Side-chain changes in a minibinder against a PTS EIIA domain

The target is the PTS EIIA type-1 domain of the PTS system glucose-specific EIIBCA component from Corynebacterium glutamicum.

Target sequence: DPIFAAGKLGPGIAIEPTGNTVVAPADATVILVQKSGHAVALRLESGVELLIHIGLDTVQLGGEGFKVHVERKQQVKAGDPLITFDPEFIRSKNLPLITPVVVSN

Starting binder sequence: MELVEDRGRRLTREEAGEAFLRDLRETVQPAVRDGDDFDEIHDWMETFYRIVAQLGSRRQARRARRFLRRVEEYRRSQ

A model of the two together, with the target as the first chain:
């Protein structure tokens, strides 16, 4: 099941993922993709910028456990896959999967 | 925004802020090494510092806001 961003106007929320693939919550442009694949930022058509950050401290995995489907400047539609991750692997490293979804502008 | 839980424990604001500051450090160094776009690197820094300003302790947020002002000054001078 995909992770849905349910941010209200304001800073955002944190969610516990129930699936393994982060999808675009709306039509958007990809503005940032972290090299280690654990985070992506989008600019929505509304002008809202969102950061979706899979887990905490997951940068230390160096890309292991993540597959990125998009690149900077790519146009995406609601539901398009952005990042697939391996929850069992990440949890095996004692890292939480709680996923901040934060308005960044 | 509610603080997130980590294996049944709520993180303090300082712990949350430090997690994002660590991420920022680990992100910027490889991006510079790999020759990533200067504007992209600054977009990452702004994004993460804005999040630290929202989620971090009072001290971390003040420092993040100081950084963001300096980035704005830099961009105005371009």
């Amino acid at each position: 099941d995909p992770i849905f961003a349910a941010g209200k106007l304001g800073p955002g929320i944190a969610i516990e993922p129930t699936g393994n693939t982060v999808v675009a919550p709306a039509d958007a442009t990809v503005i940032l993709v972290q090299k280690s694949g654990h985070a992506v930022a989008l600019r929505l058509e509304s002008g809202v910028e969102l950061l979706i950050h899979i887990g905490l401290d997951t940068v230390q995995l160096g890309g292991e456990g993540f597959k990125v489907h998009v690149e900077r400047k790519q146009q995406v539609k609601a539901g398009d896959p952005l990042i697939t991750f391996d929850p069992e692997f990440i949890r095996s490293k004692n890292l939480p999967l709680i996923t901040p979804v934060v308005v960044s502008n | 925004m509610e603080l997130v839980e980590d294996r049944g424990r709520r993180l303090t604001r300082e712990e949350a802020g430090e997690a994002f500051l660590r991420d920022l450090r680990e992100t910027v160094q490889p991006a510079v090494r790999d020759g990533d776009d200067f504007d992209e690197i600054h977009d990452w820094m702004e994004t993460f510092y804005r999040i630290v300003a929202q989620l971090g302790s009072r001290r971390q947020a003040r420092r993040a806001r100081r950084f963001l002002r300096r980035v704005e000054e830099y961009r105005r001078s371009q």

All structures and binding outcomes here are computed predictions, and none is measured.

(1) The first candidate changes binder aspartate 36 to glutamine. This loop residue has no assignable contacts, because the starting design cannot be placed reliably on the target. Prediction puts the candidate level with the start, and equally poor. Removing the charge leaves the placement uncertain, and the start remains the baseline.

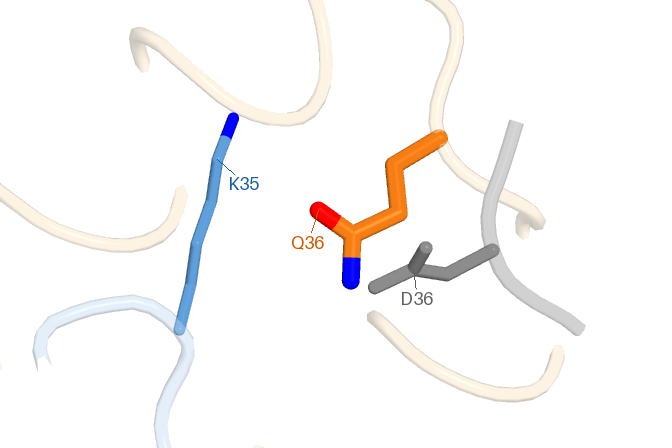
Aspartate 36 to glutamine near target Lys35, with the old side chain gray, the new one orange and the target blue. In every panel, a dashed line is a polar contact in that particular model; the text counts only contacts that most of the models share.

(2) Glutamate 26 to isoleucine, in the binder's first helix, accompanies glutamine 54 to arginine, in its second. Neither old residue has known contacts. The candidate is predicted to perform better and becomes the baseline. Binder Ile26 rests against target Val59, while binder Arg54 meets target Pro11 and hydrogen-bonds to the backbone of target Val103. A nonpolar contact and a backbone anchor plausibly settle the two helices, although their contributions cannot be separated.

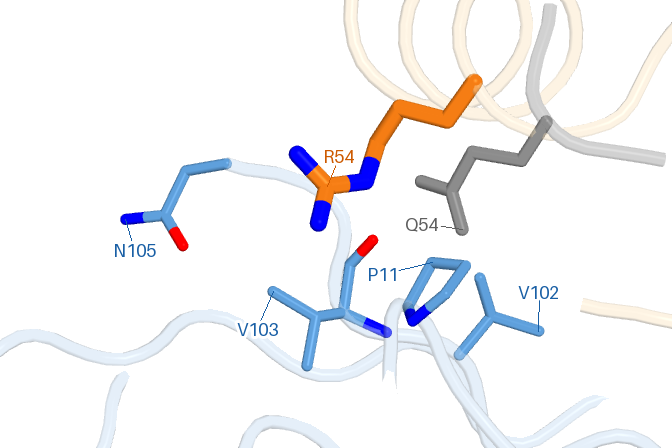
Glutamine 54 to arginine, with target Pro11, Val102, Val103 and Asn105.

(3) Tryptophan 44 to methionine replaces a second-helix residue lying against target Leu32, Gln34 and Lys35. Carrying it, the binder improves in predicted binding, and the change is kept. Methionine still touches Leu32 and Gln34, and binder Arg54 gains a hydrogen bond to the backbone of target Asn105, although the salt bridge from binder Arg50 to target Glu49 is lost. A slender, flexible chain may let the helix seat better than a rigid indole does.

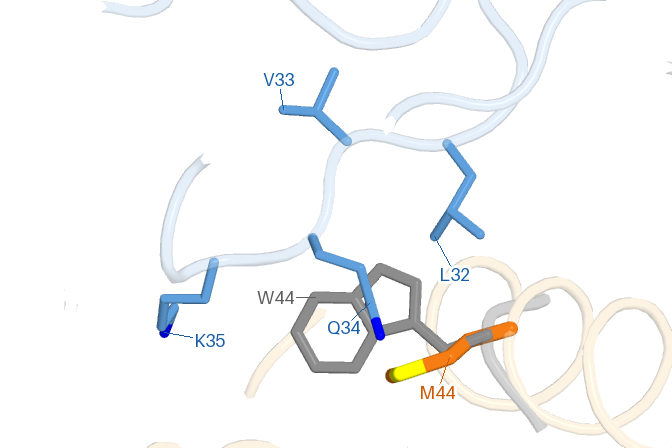
Tryptophan 44 to methionine, with target Leu32, Gln34 and Lys35.

(4) Consider methionine 1 to asparagine, aspartate 34 to glutamate and serine 77 to arginine. Of the old residues, only Asp34 has a steady contact, a salt bridge with target Lys35. Predicted binding stays about the same, so the baseline stands. Glutamate preserves the bridge, and the other two remain unengaged. The binder shifts, its Arg50 regaining target Glu49 while its Phe20 leaves target Pro100, and such exchanges may cancel out.

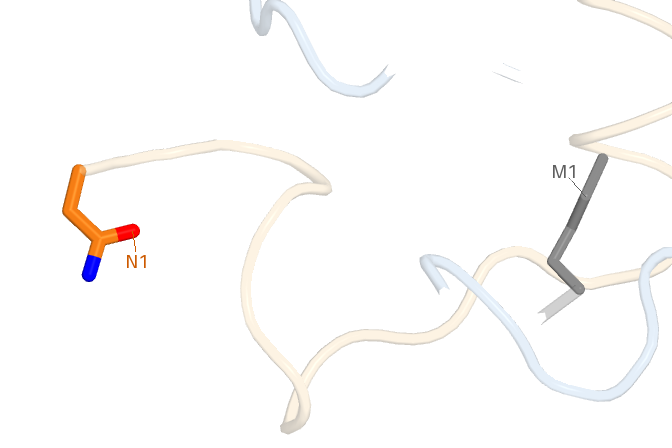
Methionine 1 to asparagine, with the old binder overlaid on the new pose and no target residue close enough to draw.

(5) Leucine 3 to phenylalanine and leucine 11 to tyrosine alter the binder's opening loop, where Leu3 has no lasting contact and Leu11 only grazes target Leu56. Prediction places the pair above the baseline, and both are carried forward. Binder Phe3 lies against target Ala14 and Pro100, and binder Tyr11 against target Leu56. The aromatic rings probably reach nonpolar surface that the leucines cover poorly, though neither is tested alone.

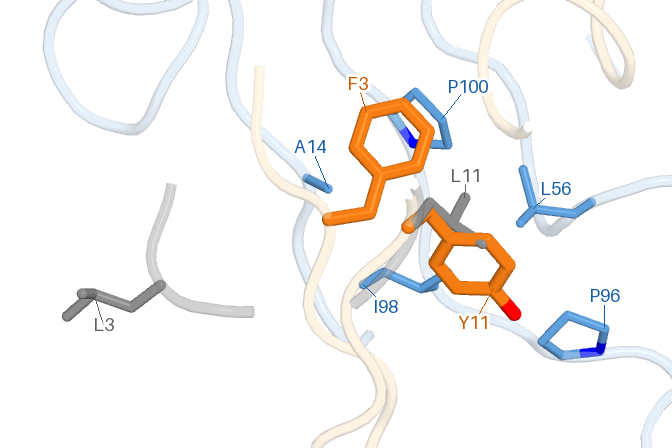
Leucine 3 to phenylalanine and leucine 11 to tyrosine, overlaid on the new pose, with target Ala14, Leu56 and Pro100.

(6) Aspartate 23 to isoleucine is combined with isoleucine 51 to tryptophan. Binder Asp23 hydrogen-bonds to target Gln34, His38 and His53, while binder Ile51 sits among target Leu51, Val102 and Ser104. The candidate is predicted to perform far worse than the baseline and is set aside. No reliable placement remains. Either change could be responsible, since an isoleucine side chain cannot form those hydrogen bonds and tryptophan may overfill its site.

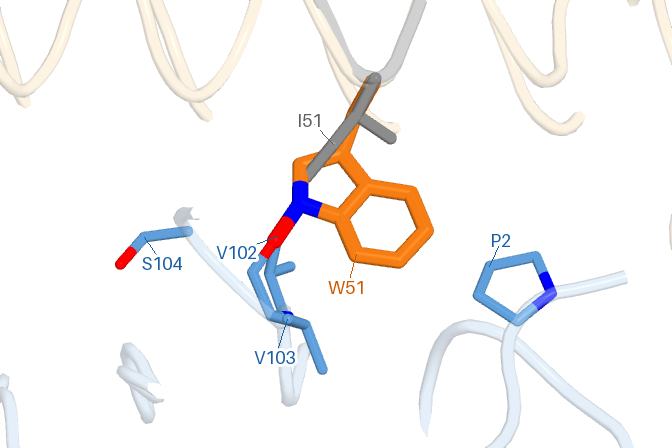
Isoleucine 51 to tryptophan, overlaid on the new pose, with target Pro2, Val102, Val103 and Ser104.

(7) Alanine 19 to glutamine and phenylalanine 20 to isoleucine affect neighbours in the first helix. The alanine brushes target Asp57, and the phenylalanine contacts target Leu51, His53 and Pro100. Carrying both changes, the binder is severely impaired in predicted binding, and neither is kept. Its position on the target becomes uncertain. Branched isoleucine may fail to replace the broad aromatic face, though an effect of the glutamine cannot be excluded.

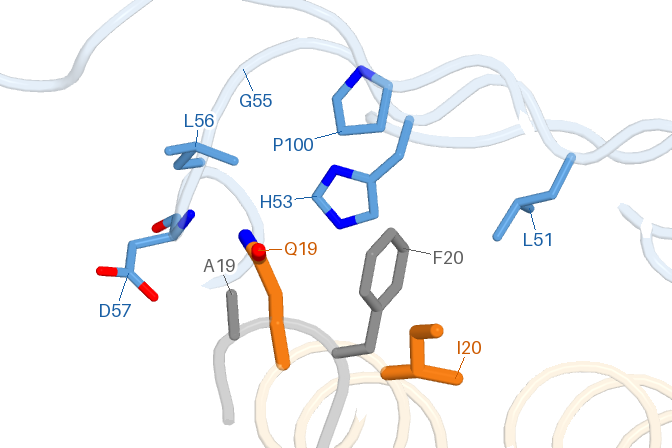
Alanine 19 to glutamine and phenylalanine 20 to isoleucine, with target Leu51, His53, Asp57 and Pro100.

(8) Consider threonine 27 to phenylalanine, at a first-helix position in light contact with target Gln34 and Val59. It greatly worsens predicted binding, and the baseline is retained. The ring spreads over target Gln34, Lys35, Ser36, His38 and Val59, but binder Asp23 loses its hydrogen bond to Gln34 and its packing against His38. The added bulk appears to disturb a polar network worth more than the surface gained.

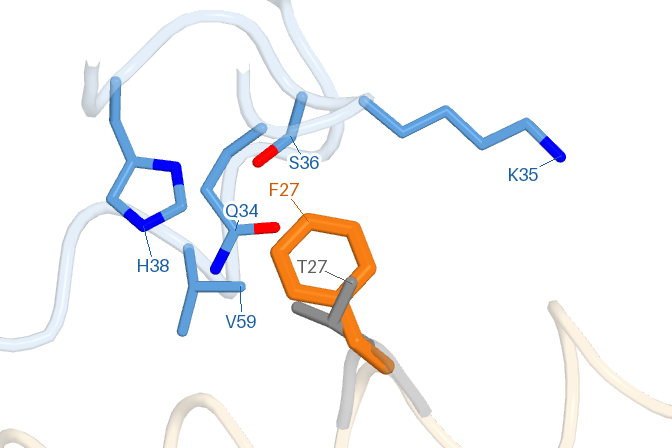
Threonine 27 to phenylalanine, with target Gln34, Lys35, Ser36, His38 and Val59.

(9) Alanine 19 to histidine comes with methionine 44 to glutamine. The alanine skims target Asp57, and the methionine touches target Leu32 and Gln34. Prediction places the candidate about level with the baseline, which stays. Binder His19 reaches target Leu56, while binder Gln44 keeps both of methionine's partners and hydrogen-bonds to Gln34. Lost packing, including that of binder Phe20 on target His53, may offset these gains.

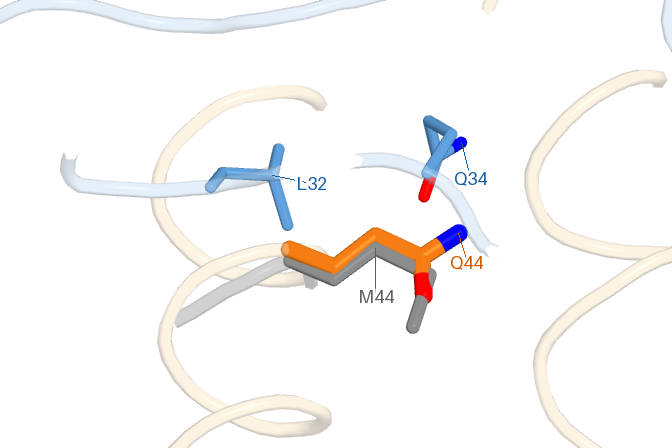
Methionine 44 to glutamine, with target Leu32 and Gln34.

(10) Glutamate 2 to tryptophan is paired with arginine 13 to leucine. The glutamate, in the opening loop, lightly touches target Ala6, Gly7 and Ala14, and the arginine, in the first helix, leans on target Ile3. The candidate performs far worse in prediction and is dropped. It has no dependable placement, so contacts cannot explain the result or show which change matters.

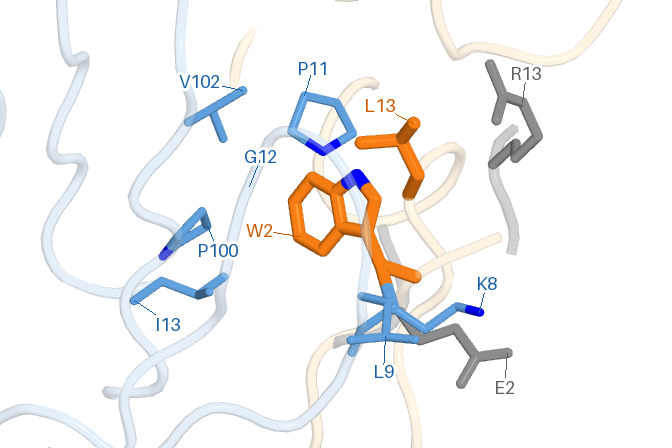
Glutamate 2 to tryptophan and arginine 13 to leucine, with target Lys8, Leu9, Pro11 and Pro100.

(11) This candidate changes isoleucine 26 to methionine, threonine 47 to histidine and arginine 54 to leucine. The isoleucine contacts target Val59, the threonine target Leu32 and Leu51, and the arginine target Pro11 and the Val103 backbone. With all three, the binder is greatly impaired in predicted binding, and the baseline holds. The complex is no longer modelled with confidence. Leucine cannot supply arginine's hydrogen bond, and histidine may crowd the target's leucines, but no single cause is isolated.

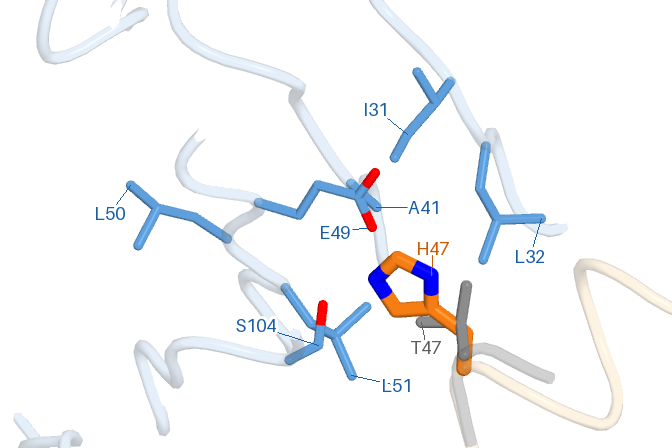
Threonine 47 to histidine, with target Leu32, Glu49, Leu51 and Ser104.

(12) Consider glutamate 5 to aspartate, phenylalanine 48 to tyrosine and glutamate 73 to alanine. Binder Glu5 grazes target Ile98, binder Phe48 in the second helix contacts target Leu32, Gln34, Leu51 and His53, and binder Glu73 has no steady partner. Together the changes improve predicted binding and enter the baseline. The aspartate meets target Pro96, the alanine stays unengaged, and the tyrosine hydrogen-bonds to target Gln34 while still touching Leu51. A ring bearing a hydroxyl plausibly suits this partly polar surface, although the credit may be shared.

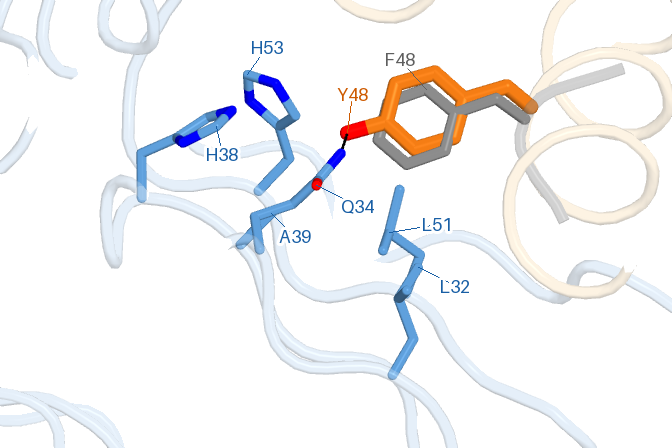
Phenylalanine 48 to tyrosine, with target Leu32, Gln34, Leu51 and His53.

(13) Alanine 16 to methionine joins isoleucine 51 to valine. The alanine, in the first helix, has no persistent contact, whereas the isoleucine touches target Leu51, Val102 and Ser104. Prediction ranks the candidate above the baseline, and both changes are adopted. Binder Met16 reaches target Leu56, and binder Val51 keeps target Leu51 and Val102. Methionine may add useful hydrophobic contact, and valine may ease a tight site, a reading consistent with the tryptophan in candidate 6.

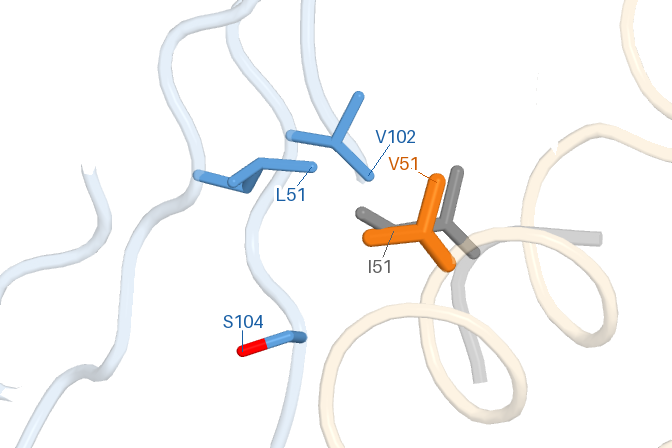
Isoleucine 51 to valine, with target Leu51, Val102 and Ser104.

(14) Phenylalanine 67 to leucine alters a third-helix residue with no steady target contact. The candidate is predicted to perform slightly better and becomes the baseline. Leucine is likewise unengaged, while binder Thr47 loses target Leu32 and binder Arg50 loses its bridge to target Glu49. The contacts do not explain this small gain.

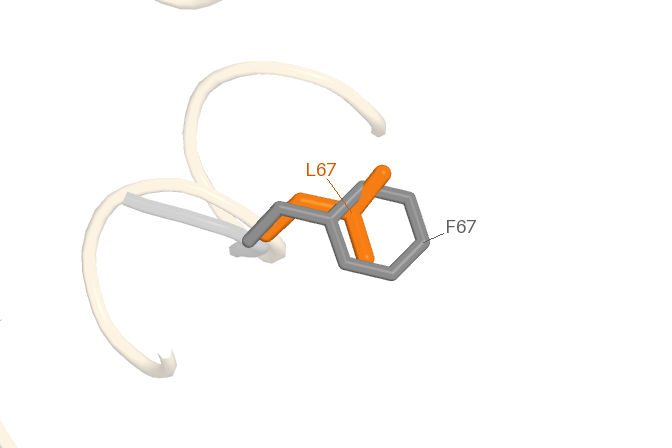
Phenylalanine 67 to leucine, with no target residue close enough to draw.

(15) Tyrosine 11 to leucine, arginine 13 to lysine and methionine 44 to tryptophan are applied together. The tyrosine rests on target Leu56 and Pro96, the methionine on target Leu32, and the arginine now has no steady partner. Carrying these changes, the binder is far weaker in predicted binding, and none is retained. Leucine scarcely reaches Leu56, lysine stays unengaged and tryptophan touches Leu32, while binder Asp23 loses its hydrogen bond to target Gln34. Thinner loop packing and renewed bulk at position 44 are likely contributors, in keeping with candidates 5 and 3.

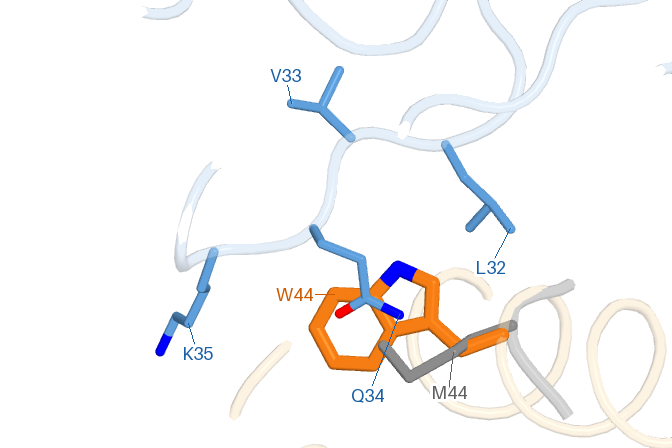
Methionine 44 to tryptophan, with target Leu32, Gln34 and Lys35.

The best design overall is candidate 14, which combines the changes of candidates 2, 3, 5, 12, 13 and 14. It is predicted to bind far better than the start, through a confidently modelled interface.

Final binder sequence: MEFVDDRGRRYTREEMGEAFLRDLRITVQPAVRDGDDFDEIHDMMETYYRVVARLGSRRQARRARRLLRRVEAYRRSQ

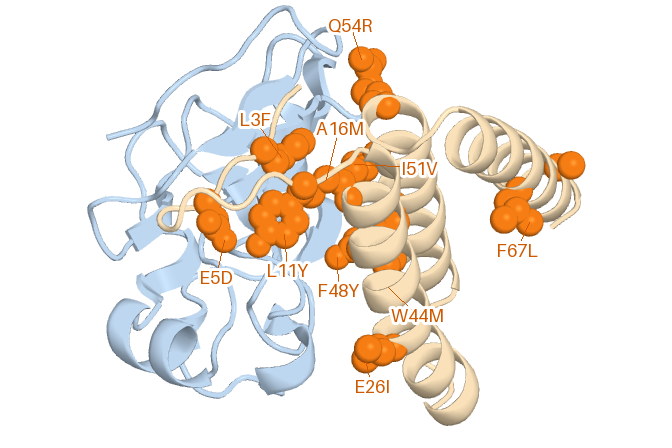
The final complex, with the target pale blue, the binder pale orange and side chains that differ from the start as orange spheres.

Against this target, the predictions favor hydrophobic packing around a preserved polar centre. That centre is binder Asp23, hydrogen-bonded to target Gln34, His38 and His53, with binder Tyr48 also bonding to Gln34. Around it, they favor aromatic rings at binder positions 3 and 20, both touching target Pro100, and a ring at 11 and a long nonpolar chain at 16 for target Leu56. Compact branched residues suit binder position 26, against target Val59, and positions 47 and 51, against target Leu51, while a flexible chain suits position 44 over target Leu32. At the edges, binder Arg54 holds the backbone of target Val103, and salt bridges join binder Asp6, Arg22 and Asp36 to target Arg91, Asp57 and Lys35 respectively, and binder Asp37 and Asp43 to target Arg72. The individual worth of these bridges is not established.

The predictions disfavor bulky rings at binder positions 27 and 44, even where they touch more of the target. Less certainly, because the changes come in groups, they also disfavor bulk at 47 or 51, nonpolar replacements for the charges at 2 and 13, and the loss of binder Phe20, Asp23 or Arg54.